The target, a DUF2584 family protein from Cyanophyceae: MGMPCEVNSILKLKRSQGFPDHLKVGVKHQTSKEGYRIIPIDVPIALVDEDWVAHADIVIRKLTWENNKTTMEFEIKRIYSHPLSVK

The starting antibody Fv: VH: QVQLVQSGAEVKKPGASVKVSCKAFGYTSLNYSIHWVRQAPGQGLEWVGWIDIKSGRTRYAQKFQGRVTMTRDTSISTAYMELSRLRSDDTAVYYCARVEVTRRSFKASWGQGTMVTVSS VL: DIQMTQSPSSVSASVGDRVTIACQASQYITNQLNWYQQRPGKAPQLLIYAASTLQSGVPSRFSGSGSGTDFTLTINSLQPEDFATYYCQQAYALPVTFGGGTKLEIK

Co-folded model of the target and the binder:
Amino acid sequence: MGMPCEVNSILKLKRSQGFPDHLKVGVKHQTSKEGYRIIPIDVPIALVDEDWVAHADIVIRKLTWENNKTTMEFEIKRIYSHPLSVK
Amino acid sequence: QVQLVQSGAEVKKPGASVKVSCKAFGYTSLNYSIHWVRQAPGQGLEWVGWIDIKSGRTRYAQKFQGRVTMTRDTSISTAYMELSRLRSDDTAVYYCARVEVTRRSFKASWGQGTMVTVSS
Amino acid sequence: DIQMTQSPSSVSASVGDRVTIACQASQYITNQLNWYQQRPGKAPQLLIYAASTLQSGVPSRFSGSGSGTDFTLTINSLQPEDFATYYCQQAYALPVTFGGGTKLEIK
Repeated sequence: MGMPCEVNSILKLKRSQGFPDHLKVGVKHQTSKEGYRIIPIDVPIALVDEDWVAHADIVIRKLTWENNKTTMEFEIKRIYSHPLSVK
Repeated sequence: QVQLVQSGAEVKKPGASVKVSCKAFGYTSLNYSIHWVRQAPGQGLEWVGWIDIKSGRTRYAQKFQGRVTMTRDTSISTAYMELSRLRSDDTAVYYCARVEVTRRSFKASWGQGTMVTVSS
Repeated sequence: DIQMTQSPSSVSASVGDRVTIACQASQYITNQLNWYQQRPGKAPQLLIYAASTLQSGVPSRFSGSGSGTDFTLTINSLQPEDFATYYCQQAYALPVTFGGGTKLEIK
């Protein structure tokens, strides 16, 4: 099962950082990462777990910078039929 | 050469549960998934869900969410699908399919199918 | 969900004929489309993956083409063993979905 592999940007999350327990298209999530980050909004990026496996396309809908953290609201757009290592 | 052998046919009453097994032969890697696909008599193929053998992670089709559980026992190379609260429209042949994806290939092998009949 | 529309639903043909089967996805799936053959009473078997790549052991009279949303399976010089039902399946996103099937019958 091949996958288009043009991933220009990713969101990597540990489970402790809010990697979703269950992926469902259209579900929105919020997470924070240390430091101020510029990450594309309103375009698909890969959701990647702590083992560098990509599971889904997500779209970030909102970024907030506060207290040296970037808070992101994102929506699941497409769940890959087979998760792929990106490293 | 991978061969998948499924458990035998089952006849169940509405409301019961069924657990179908799928044993893989001739394989040592855990880098594959097992998909479960069903086919009602005279009908097409319908995806039920899948399980990643290495991690045990599962995904289910929405219509089966809450009624299906997929598990595996890597020590005996066997995957399982359990479907609960059976109804007559669950009558189908249930197939397991082994899927292994590499950068250069896609491999899919199917079990022989398990007929599950749900009748009052 | 990605709906897969297969046409025709059935076709009657003679040994030696050329047959084409169409499959259309409800959205862009790149080349992530597989074709399966299912003989009566048997499990499906993979023929083609990635739209156009023949699985090992599949005769060269089978070919696949297409990308994006429109895909075609072609069988050149139909043989008696090719009378079966054919399914397309998108491999792009969960849930995995199949076309409705095309039954190929001997005329």

The site centres on the target's C-terminal strand and loop. Light CDR-L3 lies along target R78 to S81, forming hydrogen bonds through its backbone. Heavy W50 and V101 meet target P83 and H82, respectively, while heavy R57 sits near target R15 and heavy R59 against target L23. Numbering is sequential along each chain. All structures here come from modelling and all effects on binding are computed from them, with nothing measured.

## Variant 1: light L94A

Light L94, in CDR-L3, rests against target I79 and S81 and shares a backbone hydrogen bond with I79. With alanine here, the modelled interface improves greatly, and this becomes the working design.

Alanine keeps both interactions with I79. The antibody shifts, bringing heavy H35 against target H82, heavy K54 against target D51, and heavy R57 into a salt bridge with target D49. The smaller side chain probably lets the heavy chain settle more snugly.

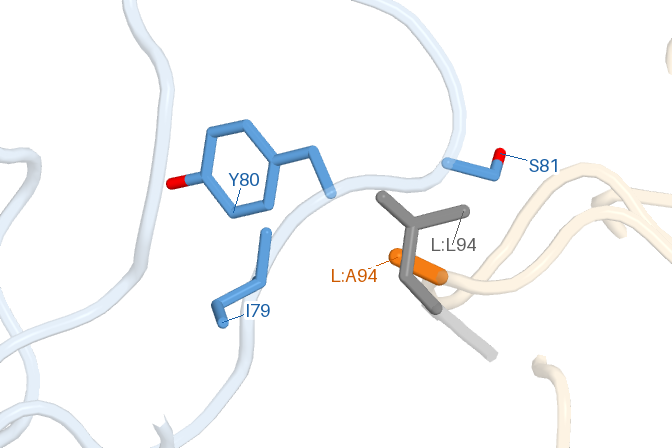
Light L94A beside target I79, Y80 and S81, with the old side chain gray, the new one orange and target residues blue. Dashes in these pictures mark polar contacts in a single prediction; the description keeps to bonds found in a majority of the models.

## Variant 2: heavy R57I

Heavy R57, in CDR-H2, now pairs with target D49 and touches F19, though it lies near the target's positive R15. The isoleucine variant is a much poorer predicted binder.

In a shifted pose, isoleucine contacts target R15, F19 and H55, but the salt bridge is gone, as are hydrogen bonds to target S81 and S85. Added packing apparently cannot replace these polar links.

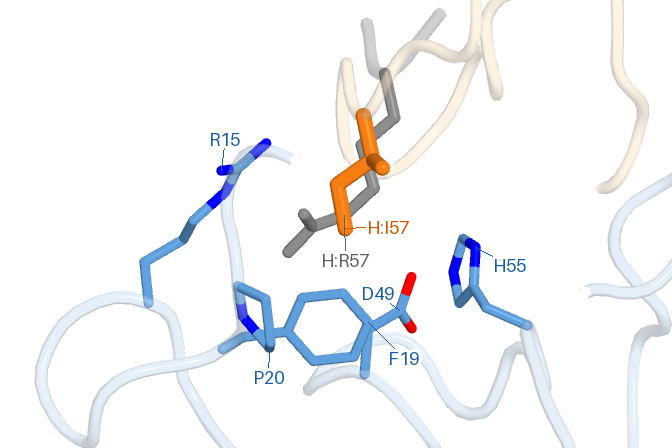
Heavy R57I among target R15, F19, D49 and H55.

## Variant 3: heavy S33T

Heavy S33, in CDR-H1, only grazes target P83. When threonine adds a methyl group, the modelled interface deteriorates.

Threonine touches target H82 and P83 and hydrogen-bonds to H82. However, heavy K54 leaves target D51 and light Y92 loses its bond to target S81, so the local gain seems to cost more elsewhere.

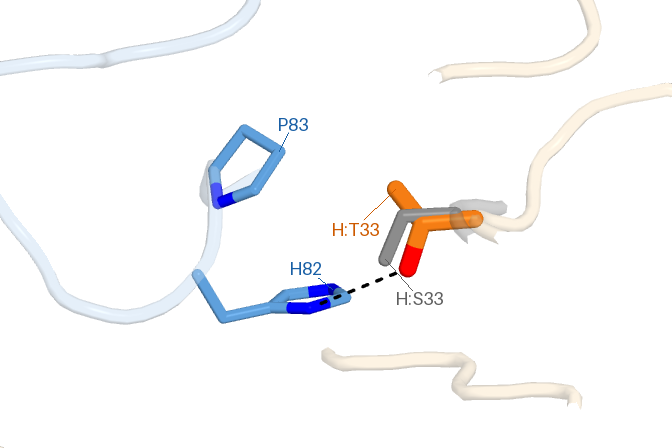
Heavy S33T next to target H82 and P83.

## Variant 4: heavy R57E

This swap reverses the charge of heavy R57, which lies by target R15, F19 and D49. The result is a far poorer predicted binder.

No reliable pose emerges, so new contacts cannot be read. Glutamate might complement R15, but losing the salt bridge and facing negative D49 plausibly matters more.

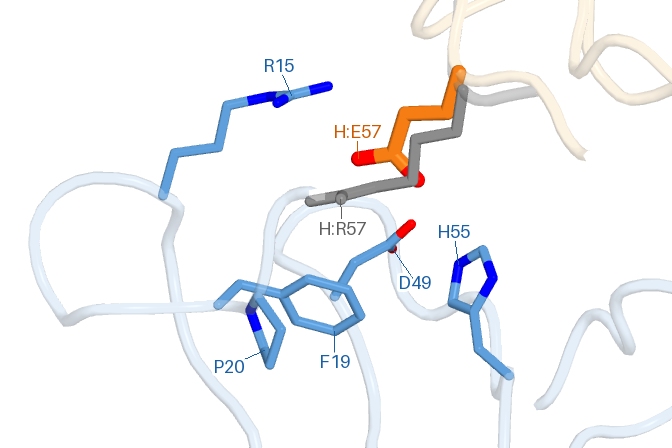
Heavy R57E, laid onto the working design's pose, with target R15, F19 and D49.

## Variant 5: heavy W50V

Heavy W50, in CDR-H2, lies against target P83. Swapping it for valine gives a poorer predicted binder.

Valine makes no lasting target contact. Aromatic faces pack well against proline rings, and valine is probably too short to reach this one.

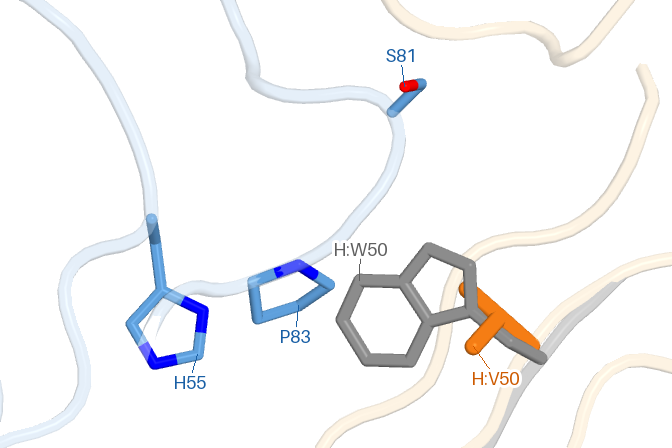
Heavy W50V with target H55, S81 and P83.

## Variant 6: heavy T102R

Heavy T102, in CDR-H3, brushes target L84 and S85. The modelled interface deteriorates with arginine in its place.

Arginine finds no steady partner, and the contact with target D51 and hydrogen bonds to target S81 and S85 disappear. Since the S85 bond comes from neighbouring heavy V101, the long side chain may be disturbing the loop.

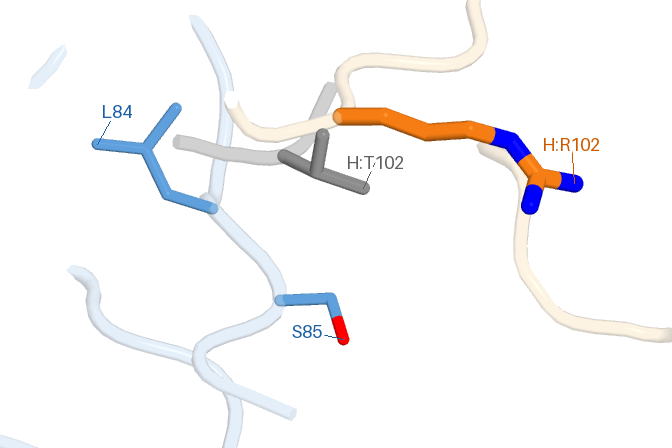
Heavy T102R near target L84 and S85.

## Variant 7: light Q32K

Light Q32, in CDR-L1, has no consistent contact with the target. Lysine here makes a better predicted binder and joins light L94A in the working design.

Lysine also stays clear of the target, although light V96 now touches target H82. The effect may be indirect, and the contacts do not clearly explain it.

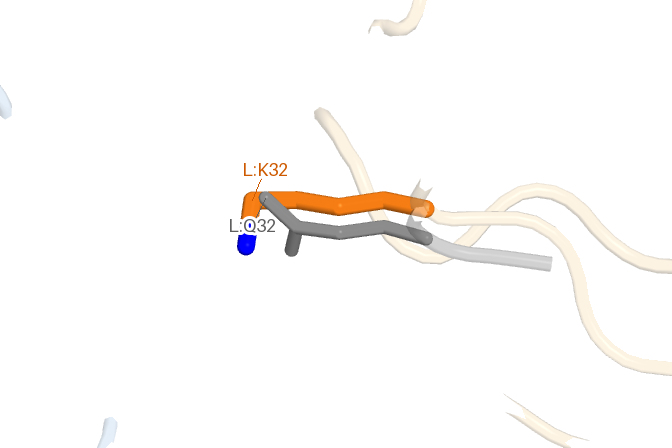
Light Q32K, with no target residue close enough to draw.

## Variant 8: light Y92R

Light Y92, in CDR-L3, leans on target R78, and its backbone hydrogen-bonds to target R78 and S81. With arginine, the modelled interface deteriorates sharply.

The packing and backbone bond with R78 persist, but two positive charges now sit together. The S81 bond is lost, and light A93 parts from R78. Repulsion is the likely cause, whereas an aromatic ring is a comfortable neighbour for arginine.

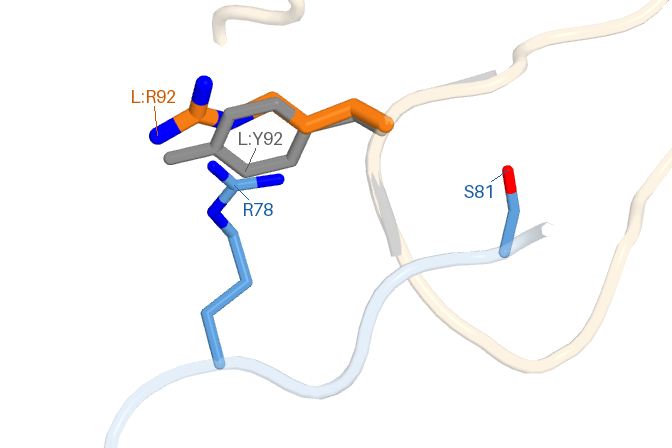
Light Y92R beside target R78 and S81.

## Variant 9: heavy V101I

Heavy V101, in CDR-H3, touches target L84 and pairs backbone to backbone with target S85. Isoleucine adds a single carbon. This variant is a much poorer predicted binder.

Isoleucine reaches target H82 as well as L84, and heavy W50 and V99 gain contacts. Yet the S85 bond goes, along with the links from light Y92 to target S81 and light V96 to target H82. The extra bulk seems to displace a close fit.

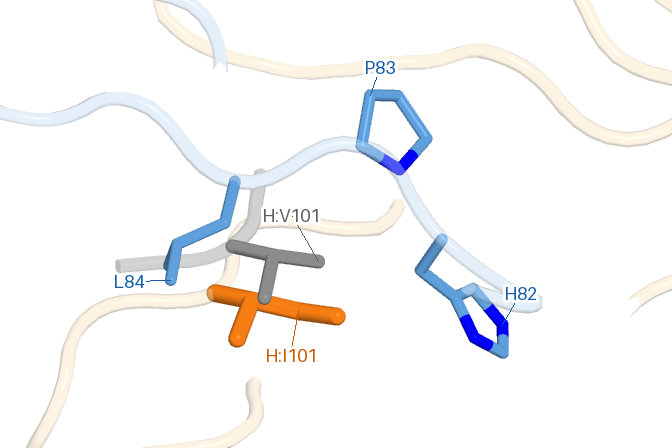
Heavy V101I with target H82, P83 and L84.

## Variant 10: light A93E

Light A93, in CDR-L3, sits against target R78, so glutamate puts a negative charge near a positive one. The modelled interface is essentially unchanged, and alanine stays.

Glutamate touches R78 without forming a salt bridge, which may be why it adds nothing.

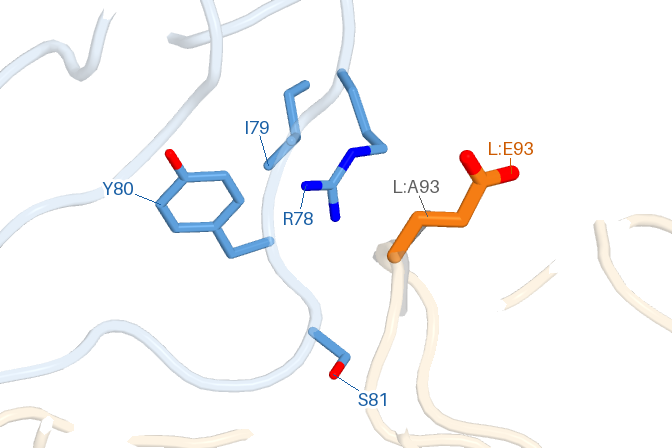
Light A93E along target R78 to S81.

## Variant 11: light V96T

Light V96, in CDR-L3, contacts target S81 and H82. Threonine exchanges one of its methyl groups for a hydroxyl. The modelled interface improves, and the working design takes on the swap.

Threonine keeps only the H82 contact. A more polar group may suit these polar neighbours, but no new hydrogen bond appears to account for the gain.

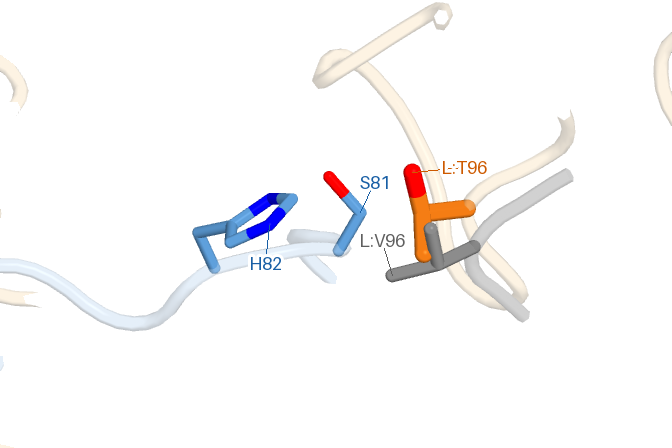
Light V96T next to target S81 and H82.

## Variant 12: light A93D

Light A93 still touches target R78, and this swap supplies the shorter acid, aspartate. Predicted binding stays about level, so the working design keeps alanine.

Aspartate does form a salt bridge with R78, and light Y92 gains hydrogen bonds. The cost of stripping water from the charges may cancel the benefit.

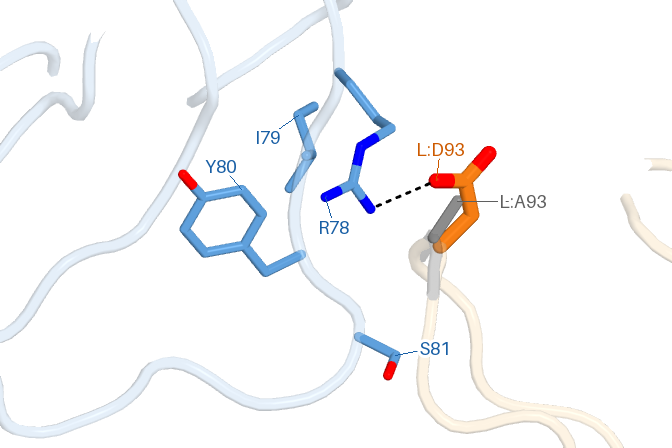
Light A93D along target R78 to S81.

## Variant 13: heavy R57E

In the updated working design, heavy R57 retains its place by target R15 and F19 and its bridge to D49. Glutamate again yields a far poorer predicted binder.

The antibody cannot be placed with confidence. The intervening light chain swaps apparently do not make an acid tolerable near D49.

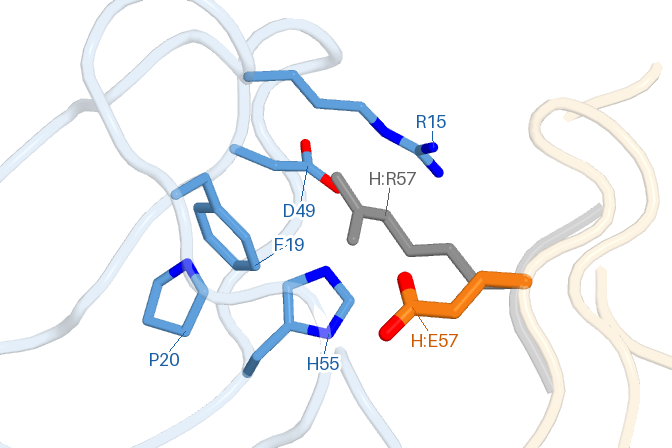
Heavy R57E, overlaid on the working design's pose, among target R15, F19 and D49.

## Variant 14: light A93E

Glutamate replaces light A93 against target R78, this time with light T96 present. The modelled interface is about as good as before, and the swap is not kept.

Once more the side chain simply touches R78, suggesting a tolerant position.

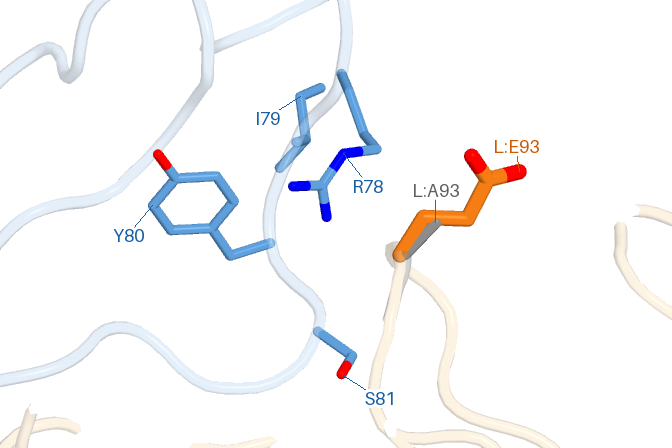
Light A93E with target R78, I79, Y80 and S81.

## Variant 15: heavy R57I

Isoleucine now replaces heavy R57 in the current working design, at its spot beside target R15, F19 and D49. The variant is a poorer predicted binder.

Isoleucine only skims R15 and D49, and heavy R59 loses its hold on target L23 and I79. Every swap tried here removes the D49 salt bridge, the likeliest shared explanation.

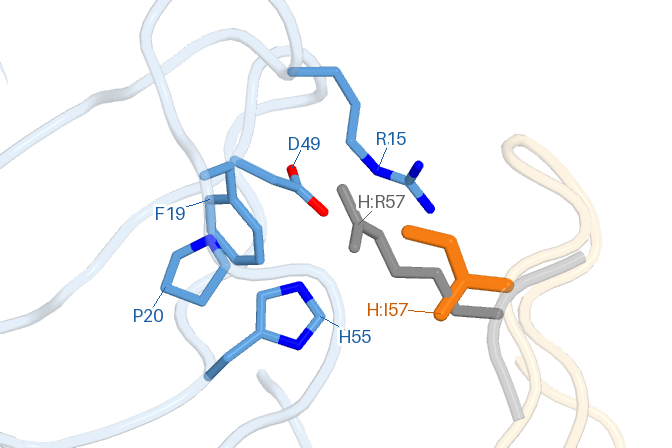
Heavy R57I beside target R15, F19 and D49.

## The overall best design

The best design carries light L94A, Q32K and V96T, and is a far better predicted binder than the start.

Its sequence: VH: QVQLVQSGAEVKKPGASVKVSCKAFGYTSLNYSIHWVRQAPGQGLEWVGWIDIKSGRTRYAQKFQGRVTMTRDTSISTAYMELSRLRSDDTAVYYCARVEVTRRSFKASWGQGTMVTVSS VL: DIQMTQSPSSVSASVGDRVTIACQASQYITNKLNWYQQRPGKAPQLLIYAASTLQSGVPSRFSGSGSGTDFTLTINSLQPEDFATYYCQQAYAAPTTFGGGTKLEIK

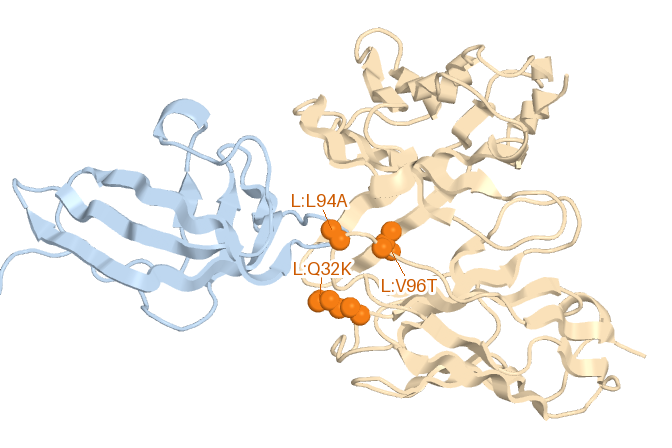
The whole final complex, with the target pale blue, the binder pale orange and side chains that differ from the start as orange spheres.

The predictions favor a binder that holds the target's C-terminal stretch through backbone hydrogen bonds: light A91, Y92 and A94 to target R78, I79 and S81, and heavy V101 to target S85. On the light chain, they favor a small residue at 94, tyrosine at 92, threonine at 96 and lysine at 32, while 93 accepts alanine or either acid. On the heavy chain, they favor arginine at 57 for target D49, a large aromatic at 50 for target P83, and valine at 101 against target L84.

They disfavor a positive charge at light 92 beside target R78, an acidic or aliphatic replacement at heavy 57, and added bulk at heavy 33, 101 or 102, where the larger side chains tried all cost existing backbone hydrogen bonds.